# An antibody Fv against ribosomal RNA small subunit methyltransferase E

Target, from Gammaproteobacteria: MRIPRIHHPERLIVGSQIALSDDAANHVGRVLRMTAGQHLQLFDGSNQVFDAVITEAGKKTLRLRCSVANLTIGNRRCISI

Starting Fv, numbered sequentially along each chain: VH: EVQLQQSGAELVRPGALVKLSCKASGFTFTNYAMHWVKQRPEQGLELIGWINPRKGKAIYDPKFQDKASITADTSSNTAYLQLSSLTSEDTAVYYCARMNYLYMDYWGQGTTLTVSS VL: DIKMTQSPSSMSASLGESVTITCKASRDIYNFLSWYQQKPWKSPKTLIYYADNLADGVPSRFSGSGSGQDYSLTISSLESDDTATYYCLQNKDDLSTFGSGTKLELK

In silico complex, binder last:
Amino acid sequence: MRIPRIHHPERLIVGSQIALSDDAANHVGRVLRMTAGQHLQLFDGSNQVFDAVITEAGKKTLRLRCSVANLTIGNRRCISI
Amino acid sequence: EVQLQQSGAELVRPGALVKLSCKASGFTFTNYAMHWVKQRPEQGLELIGWINPRKGKAIYDPKFQDKASITADTSSNTAYLQLSSLTSEDTAVYYCARMNYLYMDYWGQGTTLTVSS
Amino acid sequence: DIKMTQSPSSMSASLGESVTITCKASRDIYNFLSWYQQKPWKSPKTLIYYADNLADGVPSRFSGSGSGQDYSLTISSLESDDTATYYCLQNKDDLSTFGSGTKLELK
Repeated sequence: MRIPRIHHPERLIVGSQIALSDDAANHVGRVLRMTAGQHLQLFDGSNQVFDAVITEAGKKTLRLRCSVANLTIGNRRCISI
Repeated sequence: EVQLQQSGAELVRPGALVKLSCKASGFTFTNYAMHWVKQRPEQGLELIGWINPRKGKAIYDPKFQDKASITADTSSNTAYLQLSSLTSEDTAVYYCARMNYLYMDYWGQGTTLTVSS
Repeated sequence: DIKMTQSPSSMSASLGESVTITCKASRDIYNFLSWYQQKPWKSPKTLIYYADNLADGVPSRFSGSGSGQDYSLTISSLESDDTATYYCLQNKDDLSTFGSGTKLELK
């Protein structure tokens, strides 16, 4: 399975849990059927990509933790929400 | 190199208030949550809470909700832990720690607080 | 609130032996568990993260295992420098919780 890359509308903080927007949570949790322990990537417009691990995949929420993964890449493989 | 430099030891009386500091360097302070950890000799390590320094919002363990106040000053890259209404139960070493997404990767050197009448 | 039950609380072992320390979470933590070593008057040092990954600079005689609620730290070929207190930490929740610690002494 290819790791999804999700746009996050606020600046990300390392070391805390992050809740995805409702649309992103529905896409990742219900459409992609991802669960806790699975990996995805985030970007927030800071020219950085973040690695993330899902900590909770509930019915209406998806929470994760992230860390800076890579320097800026010109990749456009994000999942629009 | 990442460093978390904590303030010096404190000897205070019961009922007092103290403010401990943790100055960060070697990384972008506003990109990382900062955690505070208490350690009493008999009880091991306890999380007090953590702060998002960009938003200034802190989250507390319920045990410390009425005891601790965590703040951050982004102009000086410093996190603070304020402890109020001090008792002998507050005698401990207090650490600040940076967490990456999986673990606490950098720790301050600790600040010893002694509450003595 | 996730409780971490760590055992044993203390142990003694000889140089060259292998020891295992366990932590049990009150519910699934999906490998969001790390292990720390702390020597007297020093800050904790990370040994293992995400259940079984060795932190940089940590000797391979330290290993982590487990899943779900049950996790272990194994230290093989014990050296005198391994005298310390060991803690697990869950960070599945926003509020992380530590195990109570295991004091390891070498003879």

All structures and binding effects described here are computed predictions, and none has been measured.

## CDR-L3 and the other contact loops

Candidate 1 makes VL K92Q in the starting design, the first template. The lysine rests against target T55 and takes part in backbone hydrogen bonds with T55 and target Q17. The modelled interaction stays about the same, and the template stands. Glutamine keeps those bonds, suggesting that they need no positive charge, though the packing against T55 and a bond from VL D94 to the Q17 backbone drop out.

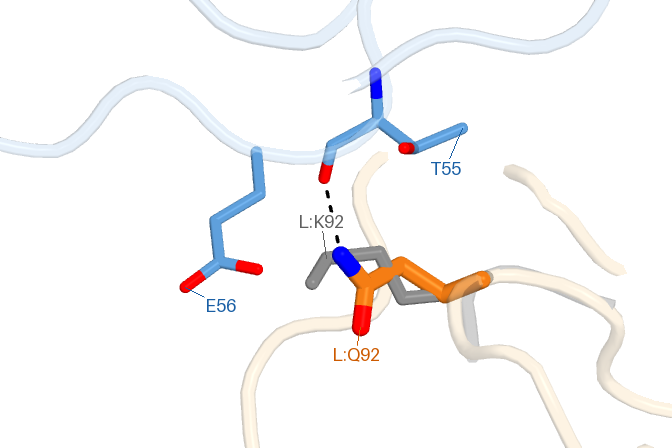
VL K92Q beside target T55 and E56, with the old side chain gray, the new one orange and the target's residues blue. Here and below, any dashes link polar atoms that lie close in one sampled model; the discussion ignores those that don't recur across predictions.

Candidate 2 combines VH R54Q and N100L with VL D94S and S96R. VH R54 lies along target R11, despite their like charges, and hydrogen-bonds to the target L12 backbone. VL D94 contacts target Q17 and forms a salt bridge with target R63. VH N100 only grazes target V14 and G15, as VL S96 does target R65. The result is a poorer predicted binder and is dropped. The model cannot place it reliably; losing the polar contacts of R54 or D94 may contribute, but no mutation is isolated.

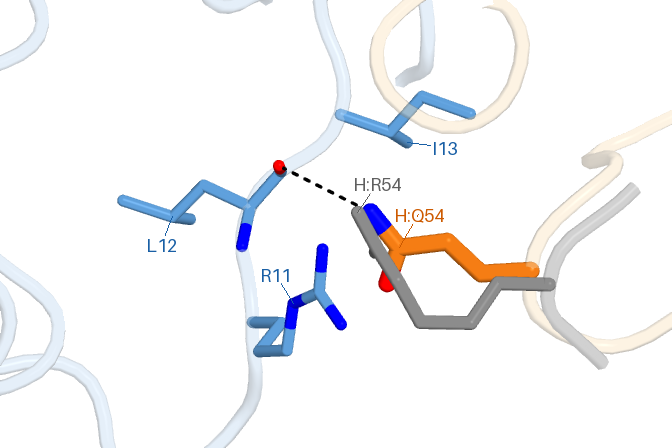
VH R54Q near target R11, L12 and I13.

Candidate 3 carries VH R54Y, K55Q and Y101I, plus VL Y30S. Besides R54, these replace the lysine paired with target E10, the VH tyrosine lying across target V53, R65, C66 and S67, and the VL tyrosine touching target A36. By the model it is less likely to bind, so the template is unchanged. Its position on the target is uncertain. Giving up a salt bridge and a broad aromatic contact together is a plausible cause.

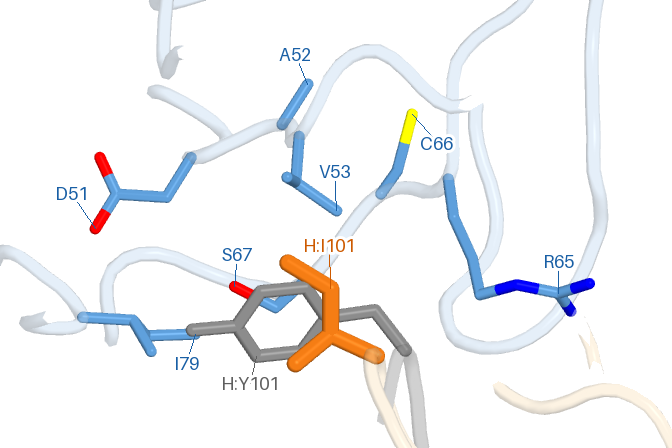
VH Y101I among target residues including V53, R65, C66 and S67.

## The CDR-L3 backbone

Candidate 4 reverses a charge with VL D93R, where the aspartate's backbone hydrogen-bonds to target R65. The modelled interaction gets stronger, and this becomes the template. Arginine keeps the same bond and adds no clear contact, so the contacts do not explain the gain. A better charge match with the nearby surface is one possibility.

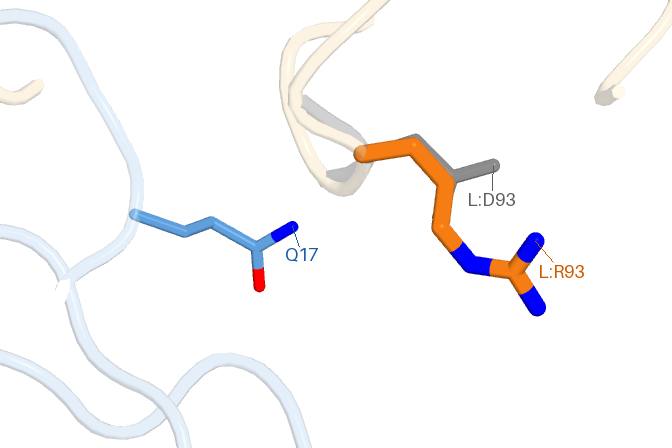
VL D93R with target Q17.

Candidate 5 tries VL N91D, at another residue whose backbone bonds to target R65. It is a poorer predicted binder than the new template and is set aside. No dependable pose emerges. Aspartate is nearly the shape of asparagine, so the cost probably comes from its charge or from losing the amide's hydrogen-bond donor.

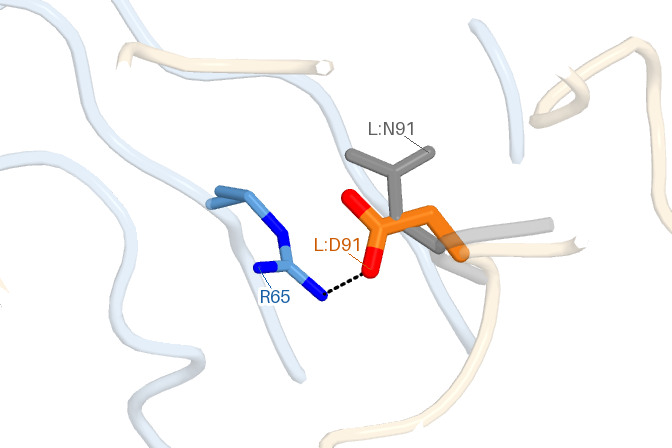
VL N91D beside target R65.

## CDR-H2 and the target's strands

Candidate 6 is VH R54K. In this template the arginine lies against target R11 and hydrogen-bonds to the backbones of R11 and L12. The candidate is much less likely to bind, by the model, and arginine stays. With no reliable pose to inspect, the reason is an inference: lysine keeps the charge but lacks the flat guanidinium group, which can stack and donate hydrogen bonds in several directions.

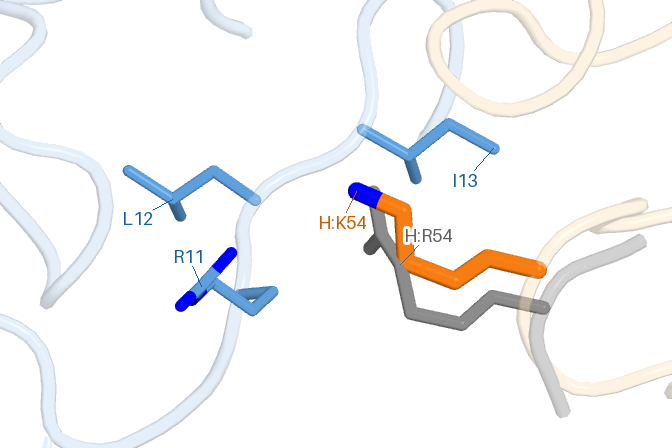
VH R54K near target R11, L12 and I13.

Candidate 7 enlarges a CDR-H3 residue with VH L102F; the leucine just brushes target V53. Predicted binding is essentially unchanged, and the mutation is not kept. Phenylalanine sits more fully against V53, and VH Y101 gains contact with target D51. There seems to be room for a ring here, but little reward for it.

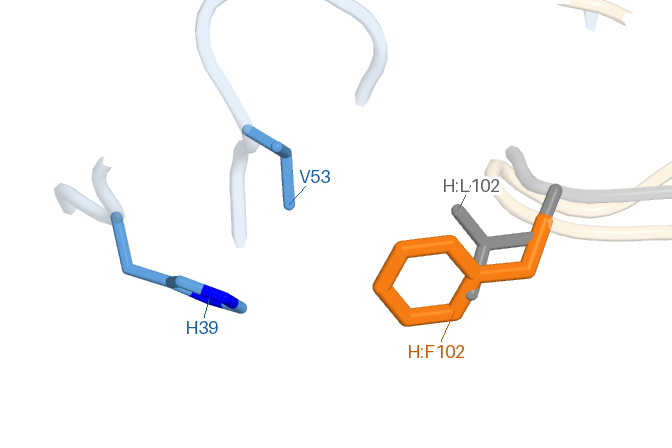
VH L102F beside target H39 and V53.

Candidate 8 adds a hydroxyl through VL F32Y, on a ring that covers target V53, I54 and T55. The modelled interaction gets much weaker, so phenylalanine remains. The model finds no convincing placement. The ring may fit this patch too closely to accommodate an extra polar group.

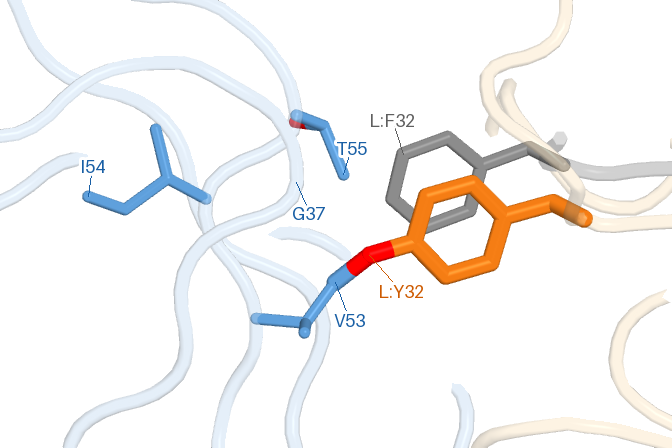
VL F32Y with target G37, V53, I54 and T55.

Candidate 9 introduces VH P53R, where proline makes only a glancing contact with target I13. This is a far poorer predicted binder and is discarded. Its pose is unresolved, and so light a contact hardly explains the loss. Proline may shape CDR-H2 for R54 and K55, or arginine may simply be too bulky.

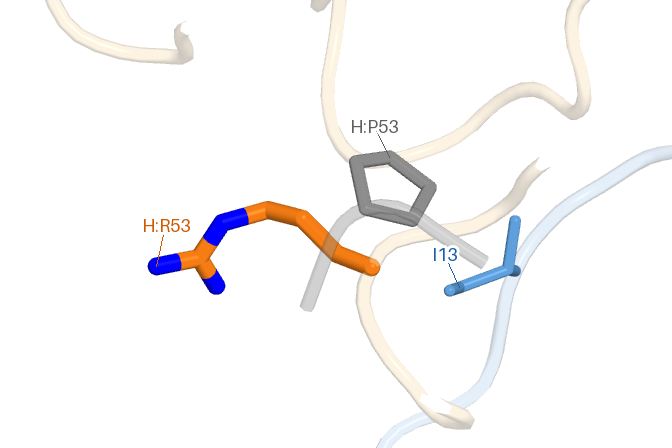
VH P53R beside target I13.

## CDR-L1, CDR-H1 and their neighbors

Candidate 10 shrinks the CDR-L1 residue touching target A36, with VL Y30V. By the model it is much more likely to bind, and it takes over as the template. Valine still meets A36, while VH Y101 gains contacts with target D51 and A52 and a backbone hydrogen bond with target S67. The new contacts are on the other chain, suggesting that a smaller side chain lets the whole Fv settle better.

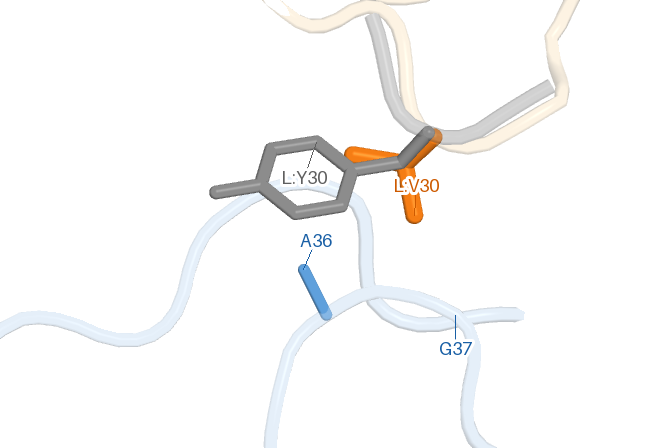
VL Y30V beside target A36 and G37.

Candidate 11 removes a methyl group with VH A33G. The alanine nestles against target G15 and shares a backbone-to-backbone hydrogen bond with target V14. The modelled interaction weakens sharply, and the template holds. No trustworthy pose results. Glycine could make the same bond, so lost packing or a looser backbone is the likelier cause.

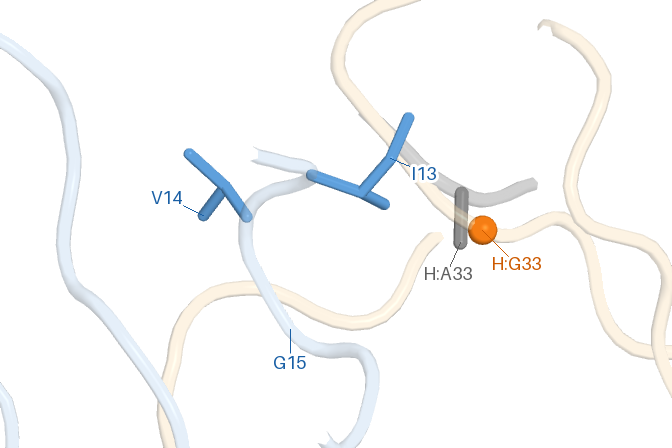
VH A33G with target I13, V14 and G15.

Candidate 12 brings together VH N31L, N52F and N100Q with VL D94G. VH N31 hydrogen-bonds to target R11 and the V14 backbone, VH N52 touches target I13, and VH N100 skims target V14, G15 and S67. VL D94 bonds with target Q17 and now pairs with target R65. The combination is a much poorer predicted binder and is not kept. The model cannot settle on a pose. Crowding at I13 or loss of the salt bridge could be responsible, but the effects cannot be separated.

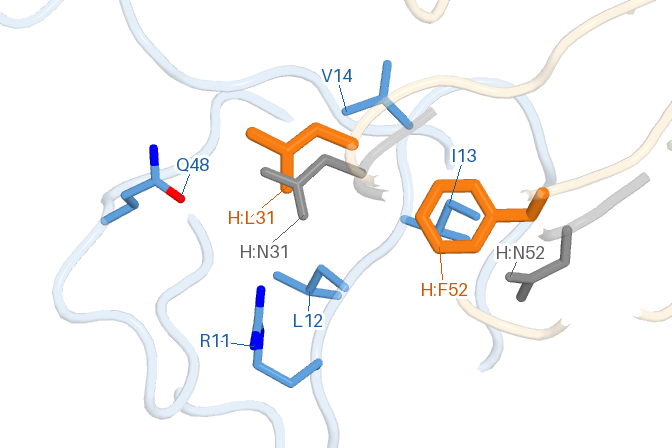
VH N31L and N52F, laid onto the template's pose, near target R11, I13, V14 and Q48.

Candidate 13 joins VH N31L, N100G and M104F with VL K92Q. N31 and N100 start from the contacts just described, and M104 has no lasting contact with the target. VL K92 here touches target Q17 and T55 and forms a salt bridge with target E56. This candidate is more likely to bind, by the model, and all its mutations enter the template.

VH L31 gives up the R11 bond but keeps the backbone pairing and adds nonpolar contact with target V14 and F50. VH G100 remains marginal and F104 stays off the target. VL Q92 trades the salt bridge for a bond to the T55 backbone, while VL R93 meets E56. VH Y101 now bonds to the target A52 and V53 backbones instead of S67, and VL Y50 leaves V53. Leucine's packing is an appealing explanation, but the gain belongs to the set as a whole.

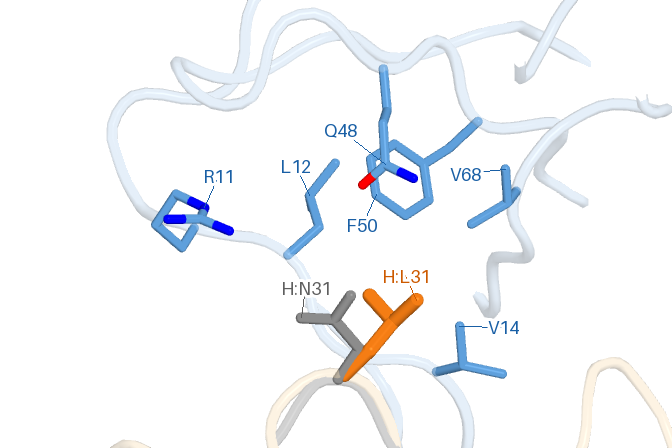
VH N31L among target residues including R11, V14, Q48 and F50.

## The V53–T55 patch and target E10

Candidate 14 puts a small polar residue in place of the ring over target V53, I54 and T55, with VL F32S. The modelled interaction becomes far weaker, and the candidate is dropped. Serine makes no steady contact, and other contacts vanish too, including VH L31 with target V14 and VL R93 with target E56. The ring probably helps seat both chains.

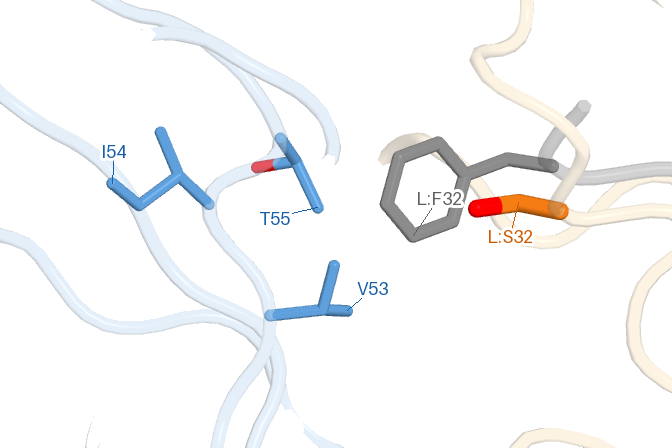
VL F32S facing target V53, I54 and T55.

Candidate 15 tests VH K55V, replacing the lysine that forms a salt bridge with target E10. It is much less likely to bind, by the model, so lysine stays. Valine is short and uncharged and finds no lasting partner. VH L31 also loses target V14, and VH Y101 loses target A52, suggesting that the charge pair steadies the wider interface.

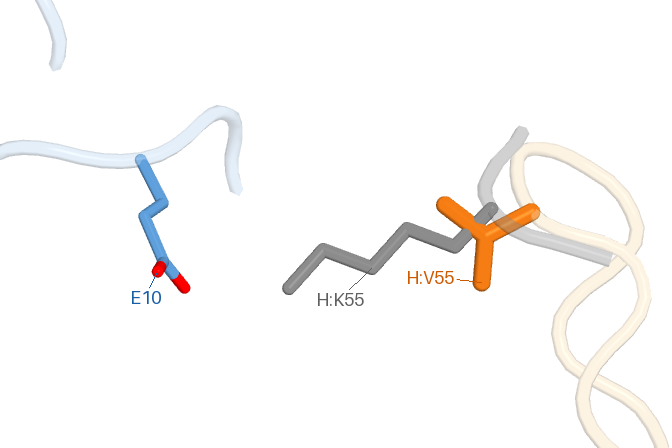
VH K55V with target E10.

Candidate 16 returns to the ring on target V53–T55 with VL F32D. A far poorer predicted binder results, leaving the template in place. Aspartate forms a salt bridge with target R65, but the pose shifts and VH L31 leaves target V14 and F50 for Q48. The new charge pair apparently cannot replace the lost packing. Taken with tyrosine and serine, this points to a need for a well-fitted nonpolar side chain.

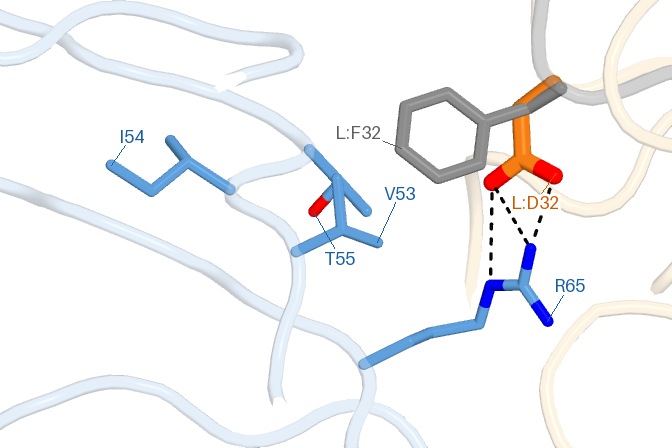
VL F32D with target V53, I54, T55 and R65.

## The VH loops

Candidate 17 combines VH L31M, Y32G, R54Q and L102E. L31 touches target V14 and F50, Y32 leans on V14, R54 contacts target R11 and bonds to its backbone, and L102 lies at the edge of target V53. The modelled interaction gets much weaker, and none of these is kept. M31 retains the backbone bond but sits against target Q48 and F50, G32 hardly reaches V14, and Q54 touches R11 without the hydrogen bond. E102 makes little contact. VH Y101 gains target H39 but loses its bond to V53, and VL D94 loosens from target S16 and Q17. Thinner contact along the R11–V14 loop may be the cause, though no single mutation can be blamed.

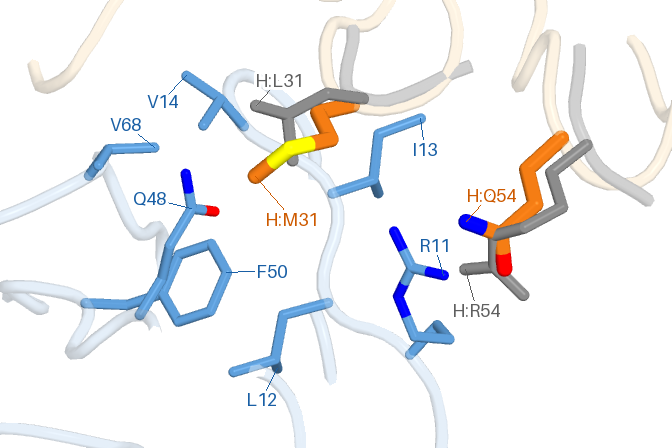
VH L31M and R54Q near target R11, V14, Q48 and F50.

Candidate 18 makes VH M99I, where methionine rests on target G15. It is a poorer predicted binder, and methionine is retained. Isoleucine still touches G15, VH H35 gains a bond to the G15 backbone, and VH L102 reaches target R65. However, VH Y101 loses R65 and its bonds to the target A52 and V53 backbones. The branched side chain may nudge CDR-H3 out of its preferred position.

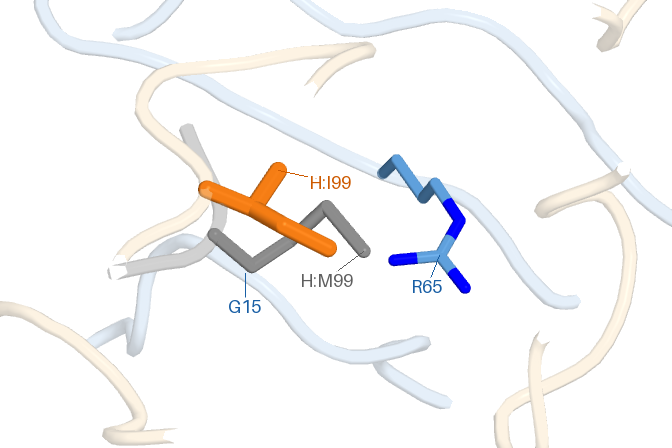
VH M99I with target G15 and R65.

## The resulting Fv

The best design is candidate 13, with VH N31L, N100G and M104F and VL Y30V, K92Q and D93R. It is a far better predicted binder than the starting Fv, and the model is confident of its interface.

Its sequence: VH: EVQLQQSGAELVRPGALVKLSCKASGFTFTLYAMHWVKQRPEQGLELIGWINPRKGKAIYDPKFQDKASITADTSSNTAYLQLSSLTSEDTAVYYCARMGYLYFDYWGQGTTLTVSS VL: DIKMTQSPSSMSASLGESVTITCKASRDIVNFLSWYQQKPWKSPKTLIYYADNLADGVPSRFSGSGSGQDYSLTISSLESDDTATYYCLQNQRDLSTFGSGTKLELK

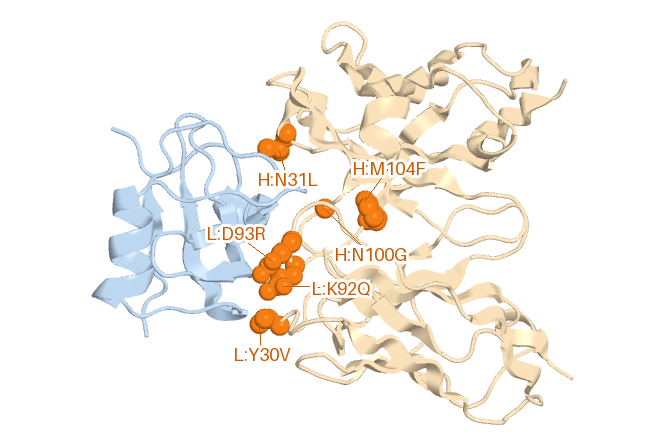
The final complex, with the target pale blue, the binder pale orange and the side chains that differ from the start as orange spheres.

## What the target wants from a binder

Along the target's E10–Q17 loop, the predictions favor a positive side chain at VH 55 for E10 and arginine specifically at VH 54 for the R11 backbone. VH 31 and 33 pair with the V14 backbone, with alanine preferred to glycine at 33. Leucine at 31 suits V14 and F50, though it is never tested alone. Proline at VH 53 and unbranched methionine at VH 99 are worth keeping.

On the target's strands, the predictions favor phenylalanine at VL 32 over V53–T55 and compact valine at VL 30 beside A36. Tyrosine at VH 101 spans D51–V53 and R65–S67, although no single mutation tests it. CDR-L3 supplies the polar contacts: neutral asparagine at VL 91 bonds through its backbone to R65, arginine at VL 93 pairs with E56 in the final model, and aspartate at VL 94 engages Q17 and R65.

The predictions argue against polar groups at VL 32, an acid at VL 91, lysine for arginine at VH 54 and removing the charge at VH 55. An added contact is not enough by itself: extra bulk at VH 102 brings no predicted gain, and a new salt bridge at VL 32 does not make up for the ring it replaces.